The target is a YCII-related domain-containing protein from Pseudomonadota.

Target sequence: MPWMVETYDKFDCAELRNRIRPAHLDYLEAHKGILLACGAKIDDEGKTASGGLYLLDLETREDAQSFIEQDPFYQEGLFARVFVTRWRKAYLNGFNTLNED

Starting design, a helical minibinder of 82 residues: SQAALDALRAEAQRFLALHASVVEDILANSGDEELKRELRVRLPQIRRWQANPQLTPAELAEIKKFLDELNDRIDRDEAANQ

This is the structural model for those sequences.
Amino acid sequence: MPWMVETYDKFDCAELRNRIRPAHLDYLEAHKGILLACGAKIDDEGKTASGGLYLLDLETREDAQSFIEQDPFYQEGLFARVFVTRWRKAYLNGFNTLNED
Amino acid sequence: SQAALDALRAEAQRFLALHASVVEDILANSGDEELKRELRVRLPQIRRWQANPQLTPAELAEIKKFLDELNDRIDRDEAANQ
């Protein structure tokens, strides 16, 4: 049931990301009810983001695709690549979820 | 600065690797022969840049343009096949 979305920013687009980020955060807050987790992929120093990872509690691939397409990051052309993969919960926040839907 | 250039070089190498992988997957799995023909032409340039640890600022600018155009081409194919 859950879906994983992994995104990759276009090369050398940090300024664009920073400009759109407030709208992106508003979008995430508005949809927090379906976000099992999400966050930015960052370098080892914790300073530069290059994409995102989203774990979505949605029923279909089409729903997950629609969700990411409505993200301001996507709308403004930040992403070079977007991958949508069906994901099975095993552990979430340290709790075993293997018998959940 | 040299630190900023080194960081951009590292970012470039990560993106070149990503795009090489995406192109190779399309070449192996896509039924779109026109797209595959176009991507076969582009892949050698990605490999040449991957082999160069000392990419110049001019080359980094070329890489950005190249990758943006590559992504646009792949995106047009996805839209045309919907």
């Amino acid at each position: 049931m859950p879906w994983m979305v992994e995104t990759y920013d276009k090369f050398d687009c940090a300024e664009l990301r920073n400009r759109i980020r407030p709208a992106h955060l508003d979008y995430l807050e508005a949809h927090k009810g379906i976000l099992l987790a999400c966050g930015a992929k960052i370098d080892d120093e914790g300073k530069t983001a290059s994409g995102g990872l989203y774990l979505l509690d949605l029923e279909t691939r089409e729903d997950a695709q629609s969700f990411i397409e409505q993200d301001p990051f996507y709308q403004e052309g930040l992403f070079a690549r977007v991958f949508v993969t069906r994901w099975r919960k095993a552990y979430l926040n340290g709790f075993n979820t293997l018998n959940e839907d | 600065s040299q630190a900023a250039l080194d960081a951009l070089r590292a970012e470039a190498q990560r993106f070149l690797a990503l795009h090489a992988s995406v192109v190779e997957d399309i070449l192996a799995n896509s039924g779109d022969e026109e797209l595959k023909r176009e991507l076969r032409v582009r892949l050698p340039q990605i490999r040449r840049w991957q082999a160069n640890p000392q990419l110049t600022p001019a080359e980094l600018a070329e890489i950005k343009k190249f990758l943006d155009e590559l992504n646009d081409r792949i995106d047009r194919d996805e839209a045309a096949n919907q």

The target's site combines strand residues Tyr8, Asp9, Ser50, Ala80, Arg81 and Phe83 with loop residues Lys10 through Cys13, Asp43, Thr48 and Ala49. The binder meets it with helices 1 and 3. Every structure and effect on binding here comes from computation, not experiment. Each variant changes the parent, the best binder so far, initially the starting design.

What do A12M, K64V and D75Q do?

Prediction: The variant is expected to be a weaker binder. Met12 and Val64 still touch target Phe11, but Lys64's hydrogen bond to that residue's backbone disappears, as does Asp75's salt bridge with target Arg81. Losing these polar links probably outweighs the new contacts made by binder Phe15 and Leu18.

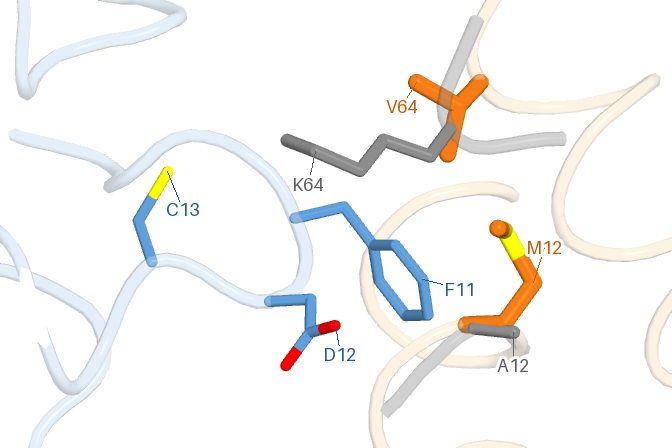
K64V and A12M beside target Phe11, Asp12 and Cys13, with old side chains gray, new ones orange and target residues blue. Here and below, any dashes link polar atoms that lie close in one sampled model; the text goes by what most predictions agree on, which may be fewer bonds.

How about E11I, L60I and N71D?

Prediction: A much weaker binder is expected, with no reliable placement on the target. In the parent, Glu11 hydrogen-bonds to the backbone of target Asp12, which isoleucine's side chain cannot do. Leu60 only grazes target Phe11, while Asn71 hydrogen-bonds to target Arg81. The blame cannot be divided.

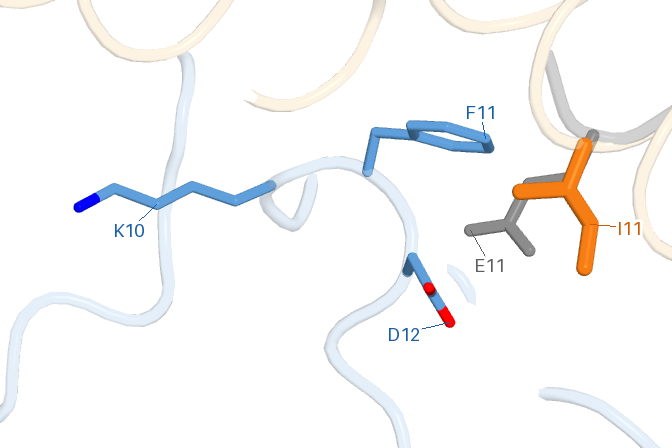
E11I, overlaid on the parent's pose, near target Lys10, Phe11 and Asp12.

What follows from N71K and D75E?

Prediction: This is expected to be a far weaker binder, and its position becomes uncertain. Both original residues engage target Arg81. Lysine may repel that arginine, and the longer glutamate may misalign the salt bridge.

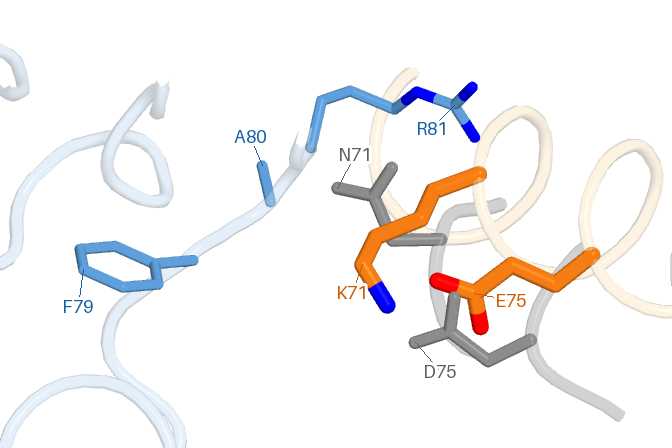
N71K and D75E near target Phe79, Ala80 and Arg81.

What happens with L18F and P57E?

Prediction: The variant is expected to be a stronger binder, and becomes the parent. Leu18 in helix 1 touches target Tyr8; Phe18 also reaches target Arg81, and binder Phe15 gains target Ser50. A broad ring plausibly suits the flat faces of tyrosine and arginine. Position 57 makes no consistent contact either way, but could affect helix 3, so the credit remains uncertain.

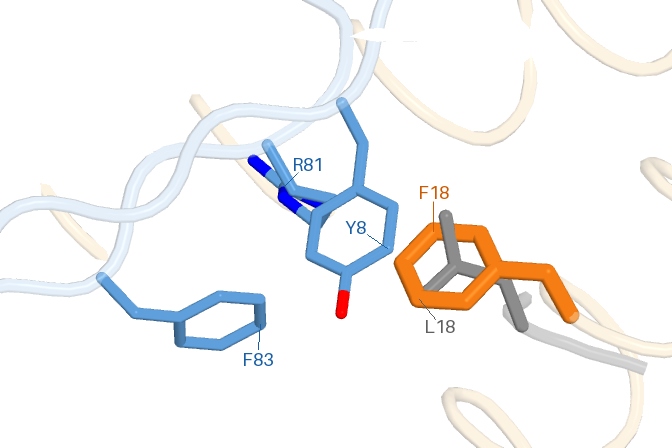
L18F beside target Tyr8, Arg81 and Phe83.

And L8Q, I63V and I74Y?

Prediction: Expect a much weaker binder, without a dependable pose. In the parent, Leu8 and Ile63 rest against target Phe11, and Ile74 against target Arg81. Polar glutamine and smaller valine may cover the ring poorly, while tyrosine may crowd the arginine.

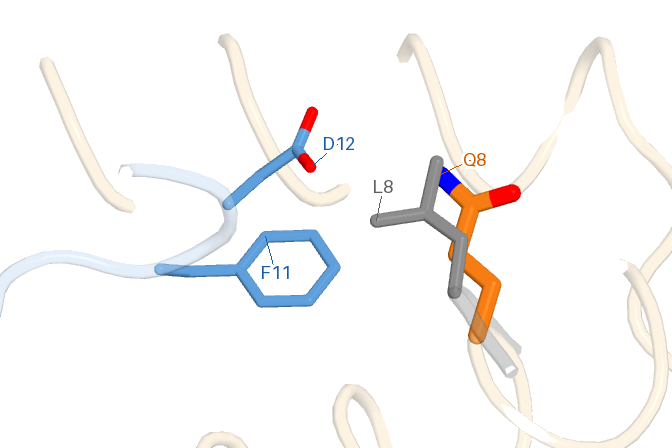
L8Q near target Phe11 and Asp12.

What is the effect of F18L with I74D?

Prediction: The pair is expected to give a far weaker binder that cannot be placed reliably. Leu18 is tolerated in the starting design, so suspicion falls on Asp74. Despite its complementary charge, it lacks the nonpolar surface that Ile74 lays against target Arg81.

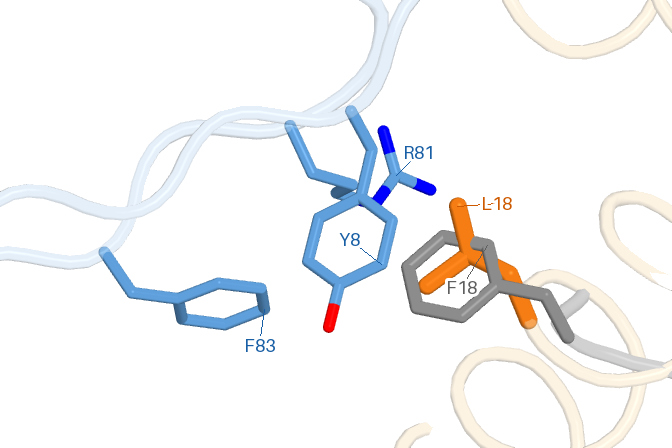
F18L near target Tyr8, Arg81 and Phe83.

How do L8R, F18I and K64M fare?

Prediction: A much weaker binder is the expectation, with no settled pose. The changes put a charge beside target Phe11, remove the ring next to target Tyr8, and delete the amine of binder Lys64, a hydrogen-bond donor. Any of these could matter.

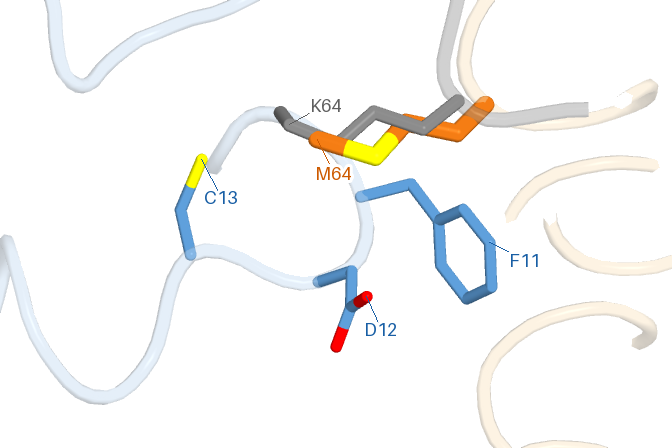
K64M near target Phe11, Asp12 and Cys13.

What about F15V, F18P and N71A?

Prediction: This variant is expected to be a far weaker binder, its placement unresolved. The parent's Phe15 spans target Asp9 through Phe11 and Ser50, a reach valine lacks. Proline may distort helix 1, and alanine offers target Ala80 less surface than Asn71 does.

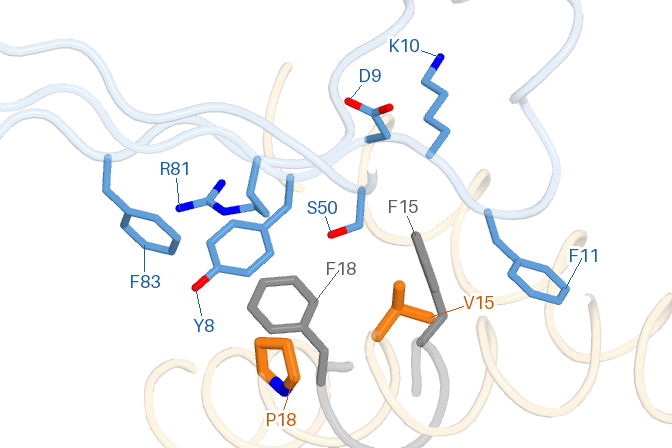
F15V and F18P near target Tyr8 through Phe11, Ser50, Arg81 and Phe83.

What comes of E11D, A12E and V22A?

Prediction: The expected result is a much weaker binder with no trustworthy pose. Binder Glu11 already lies near the like charge of target Asp12. Shortening it may break its hydrogen bond, while Glu12 adds another acid beside target Phe11. Val22 has no persistent contact in this parent.

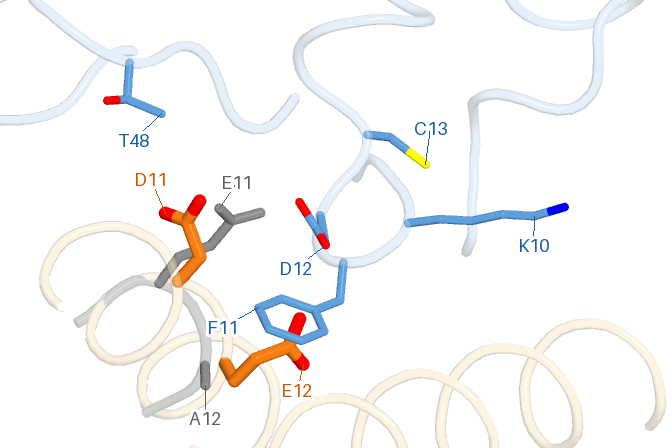
E11D and A12E, overlaid on the parent's pose, near target Lys10 through Cys13 and Thr48.

What do L60Y and D75M bring?

Prediction: They are expected to make a far weaker binder. Tyr60, like leucine, only brushes target Phe11. Met75 touches target Tyr74, Ala80 and Arg81 but forfeits the salt bridge, and helix 1 loses contacts with target Asp9 and Asp12. A new bridge between binder Asp72 and target Lys10 apparently cannot compensate.

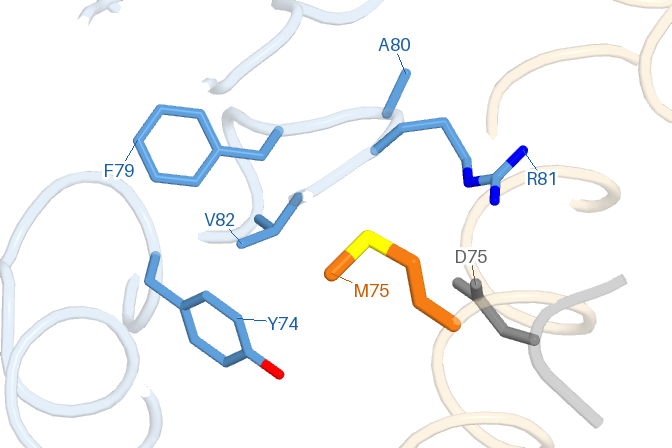
D75M near target Tyr74 and Phe79 through Val82.

How does the binder respond to E11K, I63V and I74H?

Prediction: It is expected to be a much weaker binder, with its pose in doubt. Lys11 could relieve repulsion from target Asp12, but the accompanying changes reduce nonpolar surface facing target Phe11 and Arg81, perhaps the greater cost.

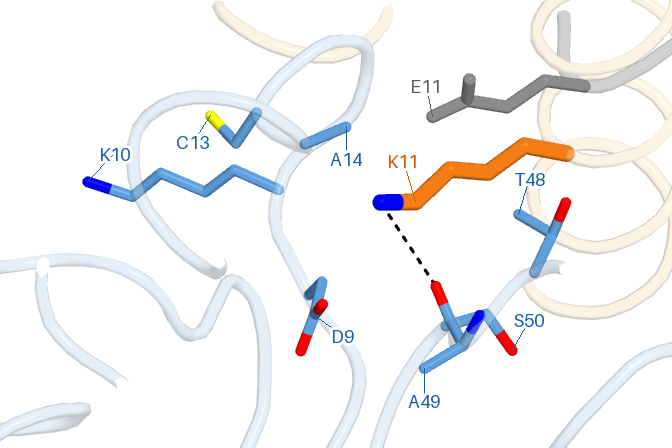
E11K near target Asp9, Lys10, Cys13, Ala14 and Thr48 through Ser50.

What happens with E11F, I63F and L67F?

Prediction: A stronger binder is expected, and all three changes pass into the new parent. Binder Phe11 gives up glutamate's hydrogen bond and charge repulsion, keeps touching target Phe11, and reaches target Thr48 and Ser50. Phe63 retains contact with the target's Phe11 ring, and binder Leu60 gains it, while Phe67 has no lasting contact. Binder Asn71 adds a backbone hydrogen bond to target Arg81, though binder Phe15 loses target Asp9 and Ser50. Fuller aromatic packing may explain the gain, but no change is isolated.

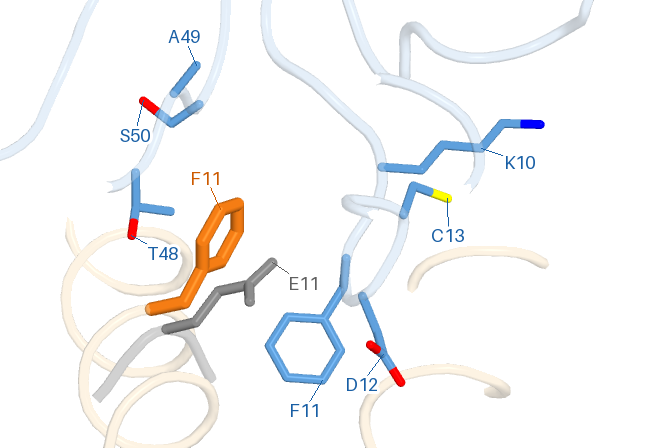
E11F near target Lys10 through Cys13 and Thr48 through Ser50.

What about L8R and I74V?

Prediction: This is expected to be a weaker binder. Arg8 forms a salt bridge with target Asp12 but abandons target Phe11. Val74 scarcely reaches target Arg81, and binder Asn71 loses its backbone hydrogen bond there. The new charge pair seems a poor trade.

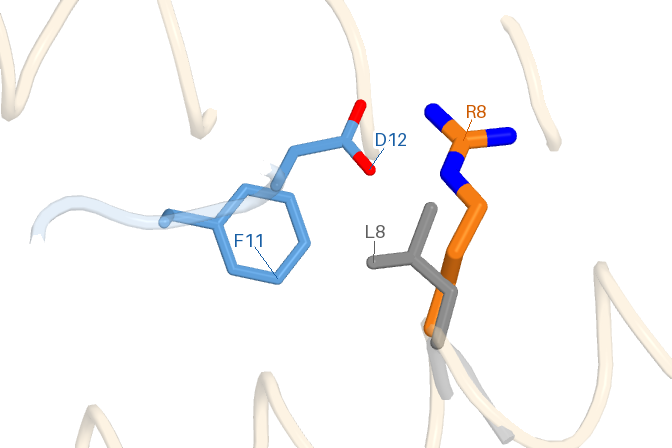
L8R beside target Phe11 and Asp12.

And F11R with I74F?

Prediction: Expect a far weaker binder. Arg11 keeps target Thr48 but loses target Phe11 and Ser50. Phe74 only skims target Arg81, which loses its backbone hydrogen bond with binder Asn71 and its salt bridge with binder Asp75. The bulkier residue may disturb that arrangement.

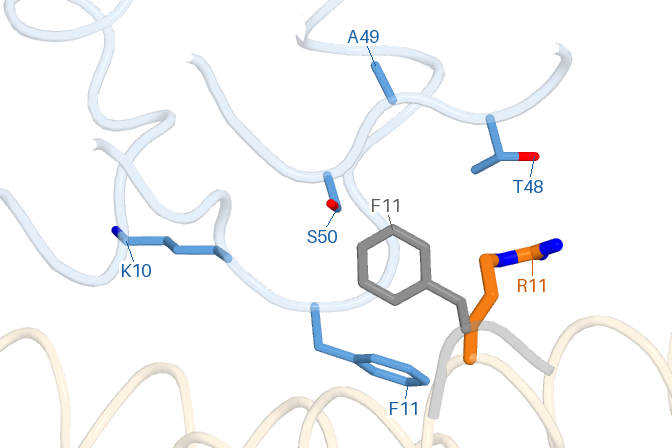
F11R near target Lys10, Phe11 and Thr48 through Ser50.

What results from F15A and L35I?

Prediction: The variant is expected to be a much weaker binder. Ala15 no longer reaches target Phe11, and binder Phe11 trades target Thr48 for Asp9 and Lys10, perhaps shifting into the vacancy. Asn71's backbone hydrogen bond also goes. Position 35 in helix 2 stays off the interface, making the missing ring the likelier cause.

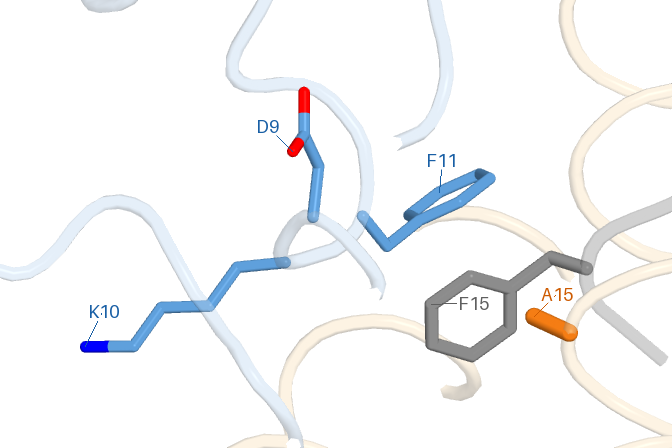
F15A near target Asp9, Lys10 and Phe11.

What do F15A, H19A and F63I do together?

Prediction: A far weaker binder is expected, with no reliable pose. The changes remove two rings that flank target Phe11, probably uncovering it, along with His19's faint contact with target Tyr8, Ala80 and Arg81.

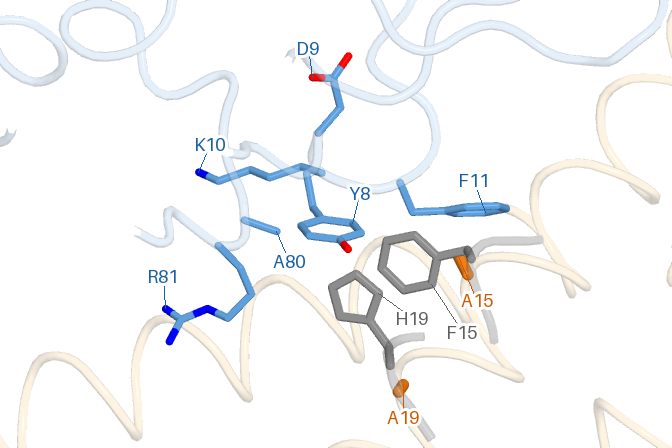
H19A and F15A, overlaid on the parent's pose, near target Tyr8 through Phe11, Ala80 and Arg81.

The best design carries E11F, L18F, P57E, I63F and L67F. It is expected to be a much stronger binder than the start, with a confidently modelled interface.

Final sequence: SQAALDALRAFAQRFLAFHASVVEDILANSGDEELKRELRVRLPQIRRWQANPQLTEAELAEFKKFFDELNDRIDRDEAANQ

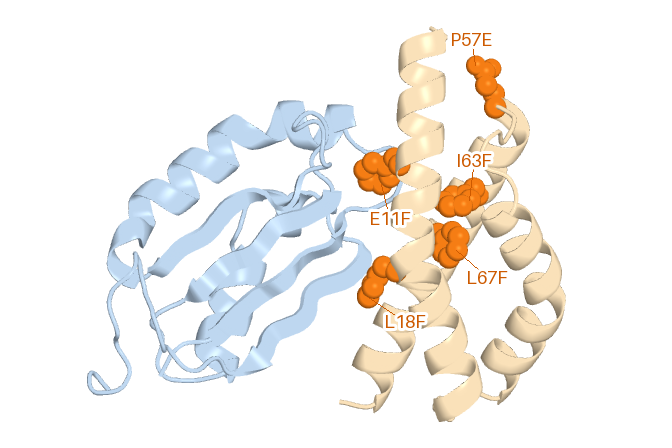
The final complex, with the target pale blue, the binder pale orange and side chains that differ from the start as orange spheres.

What does this target want from a binder?

The predictions favor a nonpolar enclosure around target Phe11, built from binder Leu8, Phe11, Ala12, Phe15, Leu60 and Phe63, with Lys64 hydrogen-bonding to the target backbone. They favor an aromatic at binder position 18, which in the final model meets target Tyr8 and Phe83. For target Arg81, they favor hydrogen bonds from Asn71, nonpolar support from Ile74 and salt bridges from Asp75 and Glu78.

They argue against shrinking binder Phe15 or Phe18, replacing Ile74, neutralizing Asp75, or trading contact with target Phe11 for a charge pair. Because the changes come in groups, these preferences are firmer as a pattern than for any single residue.